# Tuning a nanobody against a cyanobacterial recombinase

The target is a protein from Cyanophyceae that contains a resolvase/invertase-type recombinase catalytic domain. The modelled binding site spans an aromatic-rich helix, the loop after it and neighbouring strands.

Target sequence: MFVPLRKAVEILGFHPNTLRKYADEGKIKSIKNEAGQRLYDVQSYINGATRTSLVCYCRVSSTKQRDDLDRQVNFMYSFYPEAEIIKDIGSGLNFKRKGLKTILDRLLQGDKLTLVVAHRDRLCRFGFELIQYMVERNGGQIMVLDQTVHSPESELTADLLSILHIFSCRMHGLRKYSKKIKEDKNLPHNGAEENH

Starting nanobody (VHH) sequence: EVQLVESGGRLVRTGGSLRLSCAASGFTFGIDTMGWFRQAPGKEREVVAAIRDSDGRTWHADFVKGRFTISRDNAKNTVYLQMNSLKPEDTAVYYCAARLSFRVQAPGKAILYWGQGTQVTVSS

This is the structural model for those sequences.
């Protein structure tokens, strides 16, 4: 159903200039009538937005934070009742979280998702933009809600310490490997940069 | 512009009752859900109750079930929270929130609107 600009503004709530821009960009279908007026296919735009699967993702780093997880879930369930709620208990550094893996598998299959999280760090500590790219590549989006729900500073501190531990372990392993190479005269001494 | 205005917060005694109102204005369309949150000093904001616009289905948190009732006036874009059997633990700032429909939202727009809050104090 095609409607004039004024009606499209009323239905969609966009500024008229935004609607014109979207029509020029092909984000909303438009035609011209016999009088040369642009008409907008509002229903096609709405239908495209409603075909996206809605997923709410909730996460805390440990079972000690169960109450925080329950608050996230209650909020998502009460305000997004049509959504699938996926939840994890695990570090934002851990990409092997069962719920996150489910989301990533769907994205790799080409699923068009609208993904809702309370904060960016509920999804992951690093790599948010990579996941966002995957979601947007399929035509979906990530929606980050109001910042009234904060990641605890203890999660950030624990994640930082985990990163430092990993680096320490890598340096120890590199030192052991280098020693084995030097002790084996039959191997080429690859003086390869141990950093990079 | 889009506004949510809460009213009705005041001091009441334990066991008392109170009715909060939230009037929504500046919405031309597309409210899916309205609800109430609360935030006590030093605590995280938590959802109390919600009501879906399309069919009037309600949700209430377990900690208020049987005591609080959310309702809506369809003609006025107004939701109410009837609060009975109030306890000192119910003392908080109560916020109204509204979720816009995904079907009419522009990319990058916030999908949740908040009011300024109204203080409810329950004395012993």
């Amino acid at each position: 159903m095609f409607v004039p600009l004024r009606k499209a503004v009323e239905i969609l709530g966009f500024h008229p200039n935004t609607l014109r821009k979207y029509a020029d960009e092909g984000k909303i279908k438009s035609i011209k009538n016999e009088a040369g007026q642009r008409l907008y296919d509002v229903q096609s735009y709405i239908n495209g937005a409603t075909r996206t699967s809605l997923v709410c993702y909730c996460r805390v780093s440990s079972t000690k934070q169960r109450d925080d997880l329950d608050r996230q879930v209650n909020f998502m369930y009460s305000f997004y009742p049509e959504a699938e709620i996926i939840k994890d208990i695990g570090s934002g550094l851990n990409f092997k979280r069962k719920g996150l893996k489910t989301i990533l598998d769907r994205l790799l299959q080409g699923d068009k998702l609208t993904l809702v999280v309370a904060h960016r760090d509920r999804l992951c500590r690093f790599g948010f933009e990579l996941i966002q790219y995957m979601v947007e590549r399929n035509g979906g989006q990530i929606m980050v809600l109001d910042q009234t729900v904060h990641s605890p500073e203890s999660e950030l501190t624990a994640d930082l310490l985990s990163i430092l531990h990993i680096f320490s372990c890598r340096m120890h392993g590199l030192r052991k490997y280098s020693k084995k190479i030097k002790e084996d005269k039959n191997l080429p001494h690859n003086g390869a940069e141990e950093n990079h | 512009e889009v506004q949510l205005v809460e009213s009705g917060g005041r001091l009441v005694r334990t066991g008392g009752s109170l009715r909060l109102s939230c009037a929504a204005s500046g919405f031309t369309f597309g409210i899916d859900t309205m609800g109430w949150f609360r935030q006590a000093p030093g605590k995280e904001r938590e959802v109390v109750a919600a009501i879906r616009d399309s069919d009037g289905r309600t949700w209430h948190a377990d900690f208020v079930k049987g005591r609080f009732t959310i309702s809506r006036d369809n003609a006025k874009n107004t939701v109410y929270l009837q609060m009975n059997s109030l306890k000192p633990e119910d003392t908080a700032v109560y916020y109204c929130a509204a979720r816009l429909s995904f079907r009419v939202q522009a990319p990058g727009k916030a999908i949740l609107y908040w009011g300024q809050g109204t203080q409810v104090t329950v004395s012993s």

All structures and binding changes here are computed rather than measured, reflecting how a model rates each predicted interface. Numbering runs sequentially along each chain, without an antibody scheme. Residues belong to the binder unless marked as the target's.

At the start, the binder's T33, F37, A50, A97, R99 and L112 surround target F79. Nearby, W59 lies against target N74, Y77 and S78, while I111 meets target M143. Each variant is made from, and compared with, the best design so far, called the parent.

## L112->Y

Does tyrosine suit this CDR3 position?

Prediction: L112->Y ranks far lower than the parent and is dropped. Leucine nestles against target F75 and F79, whereas the tyrosine variant cannot be placed reliably. A rigid ring with a polar hydroxyl may fit this hydrophobic spot poorly.

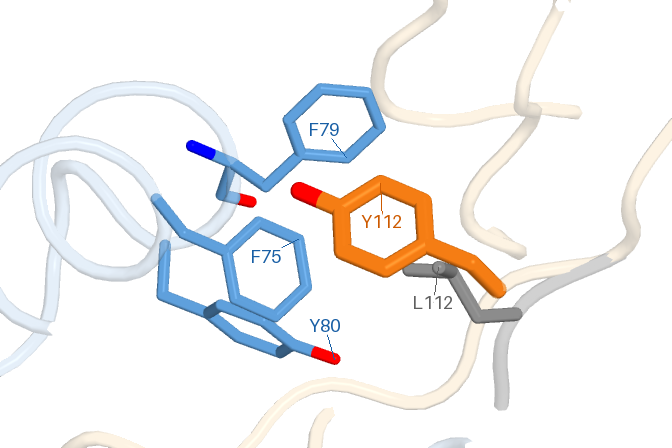
L112->Y overlaid on the parent's pose near target F75, F79 and Y80, with the old side chain gray, the new one orange and target residues blue. These views use one predicted model apiece and draw its polar contacts as dashes; the discussion ignores those that don't recur across predictions.

## F29->Y + R99->S + R103->K + P107->G

What happens when CDR1 and CDR3 change together?

Prediction: This combination scores far below the parent, which stays. F29 touches target I11, and R99 hydrogen-bonds to the target's F79 backbone and forms a salt bridge with its E82. R103 and P107 make little contact. The variant's pose is uncertain. Short, neutral serine is a plausible cause, though no mutation is isolated.

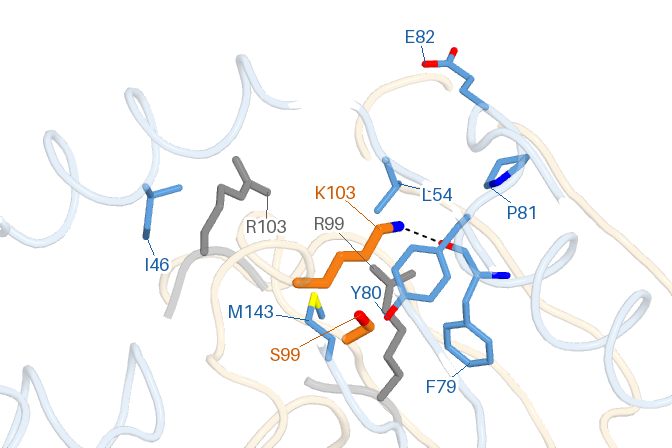
R99->S + R103->K, with target I46, F79, Y80 and E82.

## W59->Y

Can one aromatic residue replace another in CDR2?

Prediction: W59->Y is strongly disfavored by the calculation, so tryptophan remains. Its broad double ring covers N74, Y77 and S78 on the target helix. Tyrosine yields no dependable binding mode, perhaps because it covers less surface.

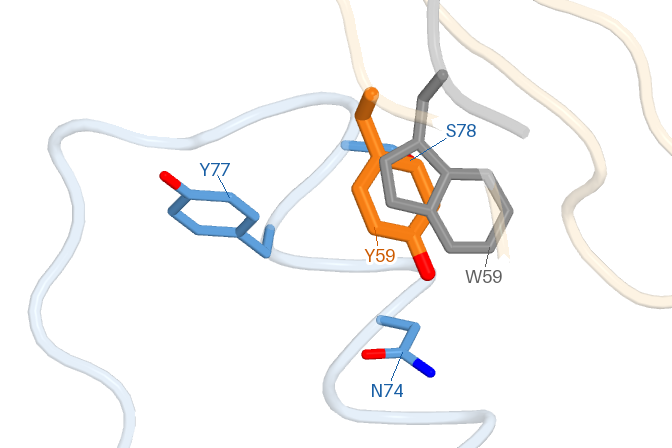
W59->Y beside target N74, Y77 and S78.

## L112->V

How does a smaller aliphatic side chain fare here?

Prediction: L112->V ranks much lower and is set aside. The complex becomes uncertain, and valine may be too short to reach target F75 and F79 as leucine does. With the tyrosine result, this suggests a need for a particular size and shape.

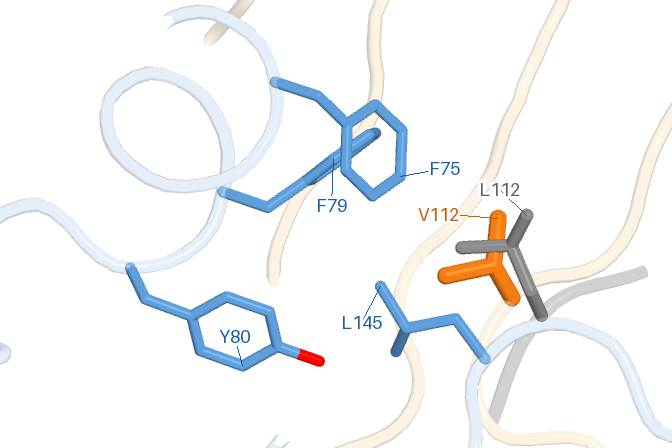
L112->V near target F75, F79, Y80 and L145.

## P107->F

What does exchanging a CDR3 proline for phenylalanine do?

Prediction: P107->F scores far below the parent, and proline stays. It only grazes target Y45, so its contacts do not explain why the variant lacks a reliable pose. Proline's restricted backbone may help shape the loop.

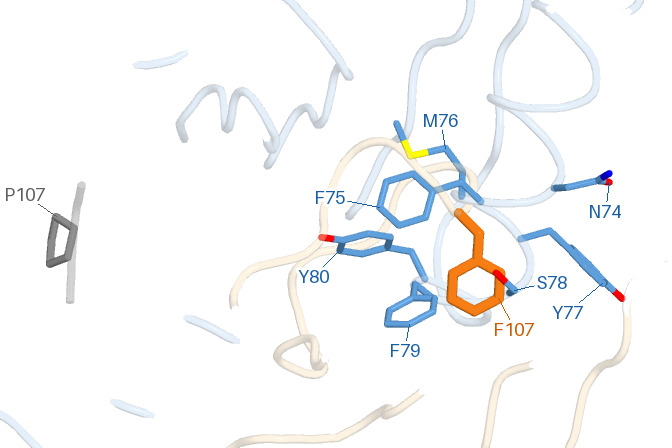
P107->F overlaid on the parent's pose, with target N74 through Y80.

## M34->Y + G35->M + V104->M + Q105->F

How does the design respond to larger side chains in CDR1 and CDR3?

Prediction: The calculation strongly disfavors this set, and none of it is kept. M34 and G35 lightly touch target F79, while V104 and Q105 have no consistent partner. The variant has no convincing placement. Positions 34 and 35 adjoin the nanobody's core, where added bulk could disturb the fold or binding face.

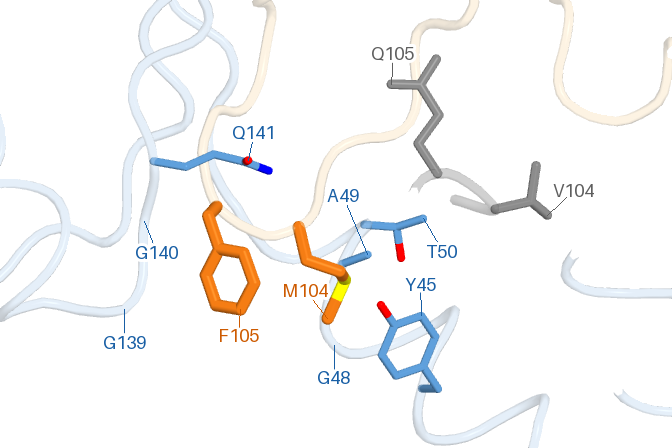
V104->M + Q105->F overlaid on the parent's pose, with target Y45, T50 and Q141.

## T33->V

Does replacing a hydroxyl with a methyl group in CDR1 matter?

Prediction: T33->V ranks higher and becomes the parent. Both side chains rest against target F79, and the pose shifts. Valine keeps threonine's branched shape but is wholly nonpolar, which probably suits the aromatic ring better.

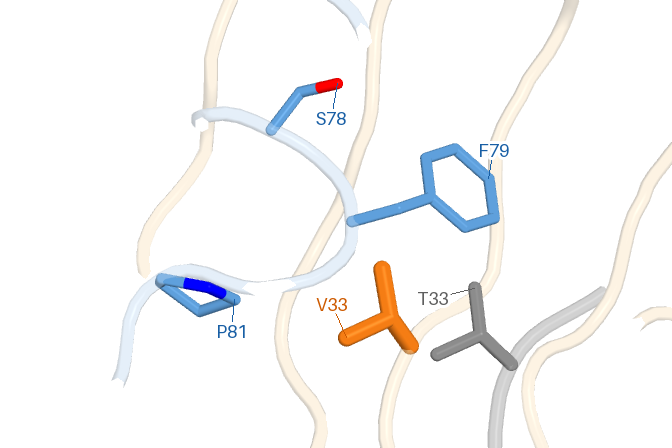
T33->V beside target S78, F79 and P81.

## I111->L

Does the branching of this CDR3 side chain matter?

Prediction: I111->L ranks about level with the parent, so isoleucine stays. It contacts target Y80 and M143, whereas leucine only brushes the methionine. These contacts seem to contribute little.

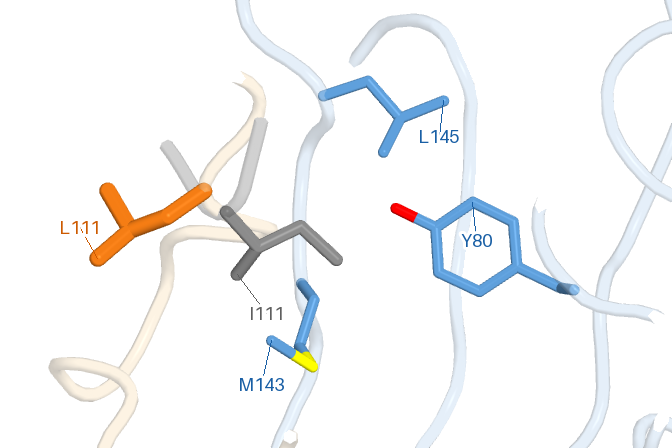
I111->L near target Y80, M143 and L145.

## V33->N

What does an amide do at position 33?

Prediction: V33->N scores far below the parent and is discarded. Valine sits against target F79, but asparagine leaves the pose unresolved. The order of valine, threonine, then asparagine suggests that polarity is costly beside this ring.

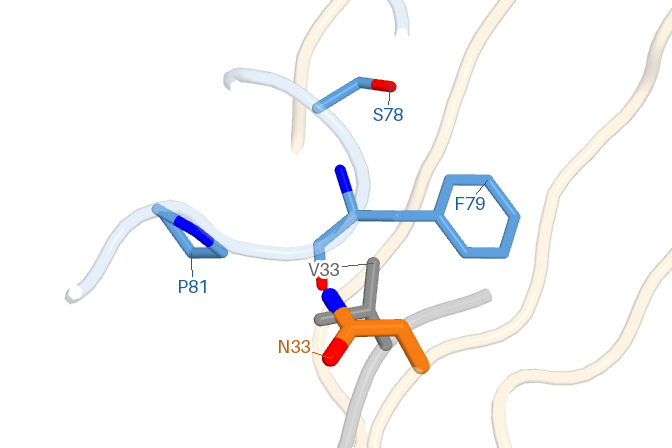
V33->N beside target S78, F79 and P81.

## D53->I

What follows when an acidic CDR2 residue turns hydrophobic?

Prediction: D53->I is favored by the calculation and carried forward. Neither residue contacts the target consistently, so the effect appears indirect. The pose shifts: R103 now lies against target Y45 and hydrogen-bonds to its backbone, and Q105 forms a backbone hydrogen bond with target L12. Meanwhile, R52 leaves target P81, and A106 and P107 leave target F14.

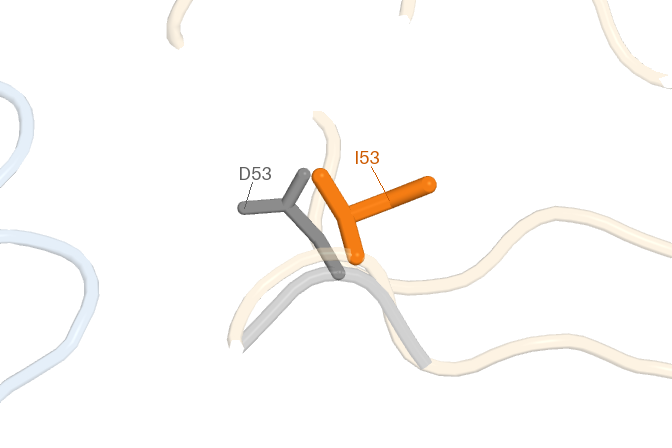
D53->I with the old binder overlaid on the new pose and no target residue close enough to draw.

## G35->K + S54->V + R99->K + S101->L

How do mutations across all three CDRs combine?

Prediction: Together they rank far lower, leaving the parent in place. G35, S54 and S101 only skim target F79, N47 and I46, respectively, and the variant cannot be positioned with confidence. Lysine keeps R99's charge but may not bridge the target's F79 backbone and E82 as arginine does. A charge at position 35, near target F79, could equally be responsible.

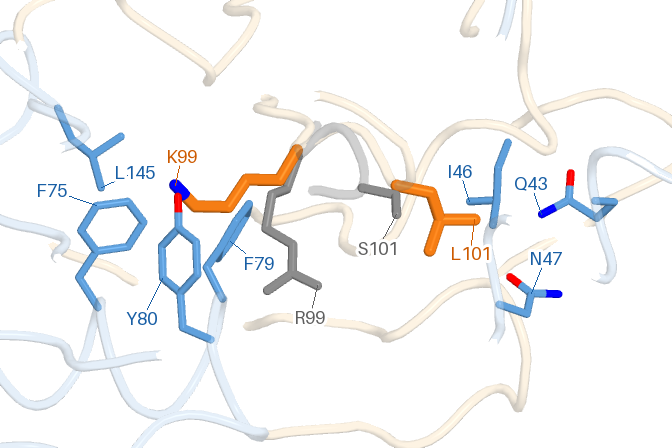
R99->K + S101->L overlaid on the parent's pose, with target I46, N47, F79 and Y80.

## A98->L + F102->L + V104->Y + A106->P

What comes of reshaping CDR3 in several places?

Prediction: This set scores above the parent and replaces it. L102 keeps phenylalanine's contacts with target L54, Y80 and M143, and position 98 still grazes target F79. Position 104 trades contact with target I46 for a light touch on target I11, while 106 moves from the fringe of target L12 and G13 to that of target Q141.

In the shifted pose, Q105 meets target M143 and the G108 backbone hydrogen-bonds to target Q141. F29 loses target I11, R103 loses target Y45, and D32 approaches the like-charged target E82. Closer engagement of the target strand may explain the gain, but no single mutation can be credited.

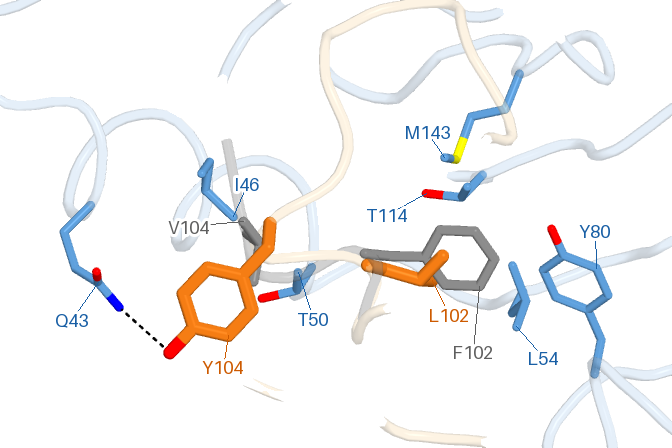
F102->L + V104->Y with the old binder overlaid on the new pose, near target I46, L54, Y80 and M143.

## R103->M

Does this CDR3 position need its charge?

Prediction: R103->M scores about the same as the parent and is not adopted. Methionine sits more fully against target I46 than arginine does, yet the added hydrophobic contact brings no clear predicted benefit.

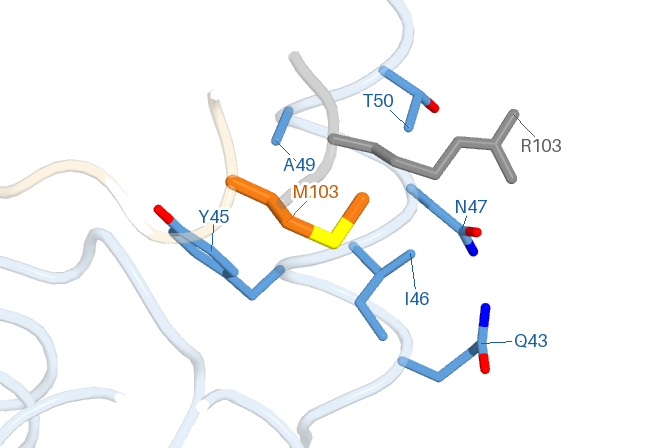
R103->M near target Y45, I46, N47 and T50.

## R57->I

What happens when a basic CDR2 residue turns hydrophobic?

Prediction: R57->I ranks far lower, so arginine is retained. Neither side chain has a lasting target contact, and the contacts leave this result unexplained.

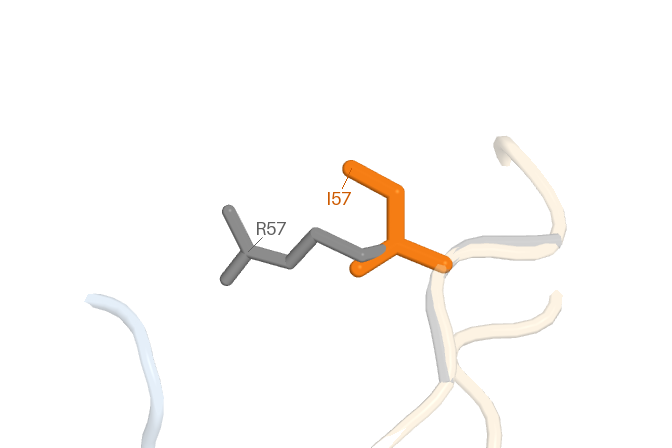
R57->I with the old binder overlaid on the new pose and no target residue close enough to draw.

## F27->V + D32->R + R103->K + P106->S

How does a CDR1 charge reversal fare alongside other loop mutations?

Prediction: The group is heavily disfavored and is dropped. R32 removes the like-charge pairing with target E82 but finds no steady partner. As the pose shifts, V27 brushes target G13, K103 meets target T50, S106 grazes target Y22 and I111 gains target M143. However, G108 and A110 lose their backbone hydrogen bonds with target V144, and A110 leaves target M143. Losing that strand pairing may outweigh the new contacts.

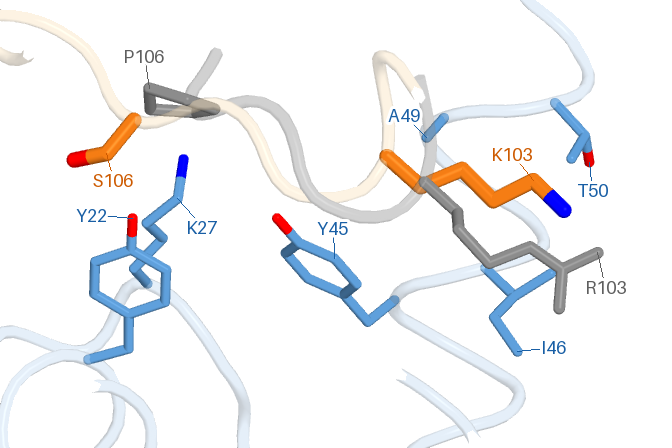
R103->K + P106->S with the old binder overlaid on the new pose, near target Y22, I46 and T50.

## F27->L + M34->L + A97->V + A110->S

What is the joint effect of these conservative mutations?

Prediction: The variant ranks lower, and the parent stands. Position 27 still lacks a steady contact, and 34 and 97 meet target F79 much as before. S110 gains contact and a hydrogen bond with target Y80 and keeps target M143 and V144. It loses alanine's contact with target L145 and backbone hydrogen bond with target D146. That trade may be unfavorable, although the other mutations could contribute.

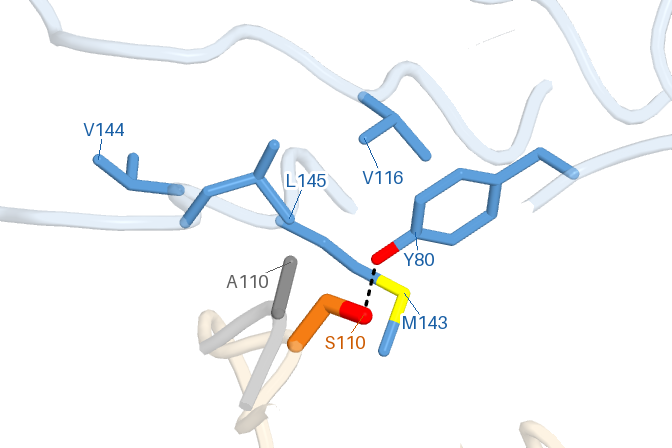
A110->S near target Y80, M143, V144 and L145.

## L98->F

Does an aromatic ring suit the base of CDR3?

Prediction: L98->F leaves the ranking essentially unchanged, so leucine stays. Both residues make only glancing contact with target F79. A110 loses its backbone hydrogen bond with target D146, suggesting that this bond alone is not decisive.

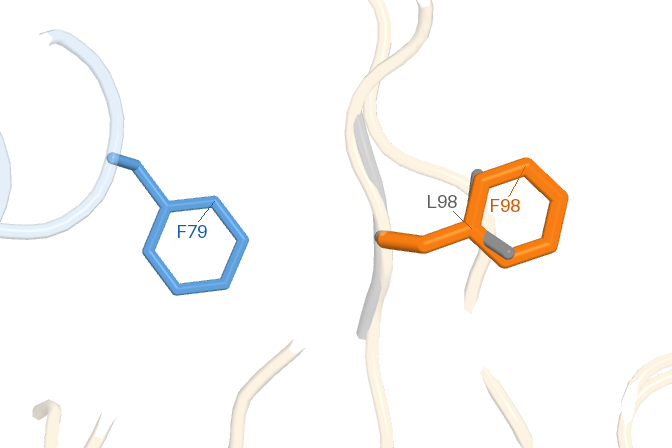
L98->F with the old binder overlaid on the new pose, beside target F79.

## L102->V + Y104->L + P107->G + A110->N

How does CDR3 respond to mixed changes in size, flexibility and polarity?

Prediction: This combination scores far below the parent and is not kept. In the parent, L102 contacts target L54, Y80 and M143, A110 lies along target M143 to D146, and Y104 and P107 are peripheral. The variant gives no trustworthy pose. Shorter reach at 102, a looser backbone at 107 or a larger polar group at 110 could each contribute.

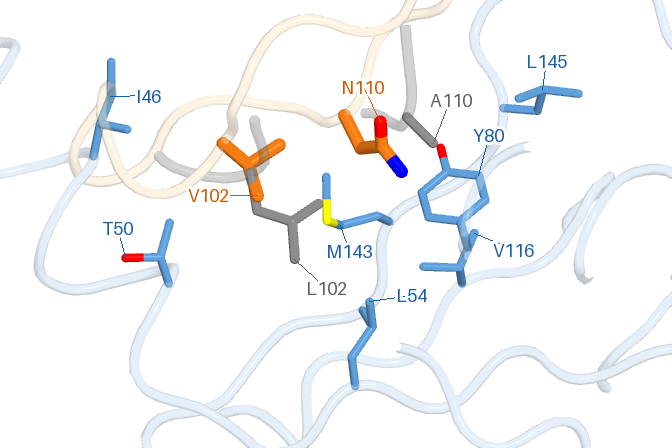
L102->V + A110->N overlaid on the parent's pose, with target L54, Y80, M143 and L145.

## What this target wants from a binder

The best design carries T33->V + D53->I + A98->L + F102->L + V104->Y + A106->P. It ranks far higher than the start, and its interface is predicted with confidence.

Final sequence: EVQLVESGGRLVRTGGSLRLSCAASGFTFGIDVMGWFRQAPGKEREVVAAIRISDGRTWHADFVKGRFTISRDNAKNTVYLQMNSLKPEDTAVYYCALRLSLRYQPPGKAILYWGQGTQVTVSS

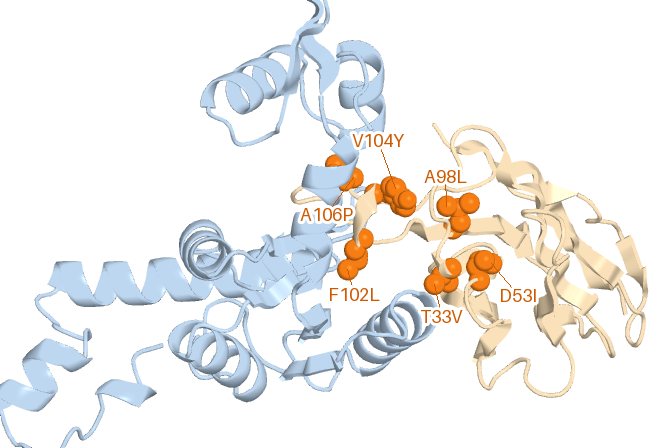
The whole final complex, with the target pale blue, the binder pale orange and side chains that differ from the start as orange spheres.

The predictions favor a hydrophobic cradle around target F75 and F79, formed by V33, F37, V47, A50, A97 and L112. Single mutations support nonpolar valine at 33, leucine's size and shape at 112, and tryptophan's broad ring at 59 against the target helix. R99 links the target's F79 backbone and E82, although it is only ever replaced alongside other mutations.

On the target strands, the favored design sets hydrophobic L102 against target L54 and M143, while the small G108 and A110 pair their backbones with target V144. This evidence also comes from combined mutations. Positions 98, 103 and 111 tolerate the single substitutions tried.

The calculation argues against a polar residue at 33, tyrosine or valine at 112, tyrosine at 59, and combinations that enlarge G35 or break the strand pairing. It also favors keeping R57 and P107, so a residue with little target contact is not necessarily free to change.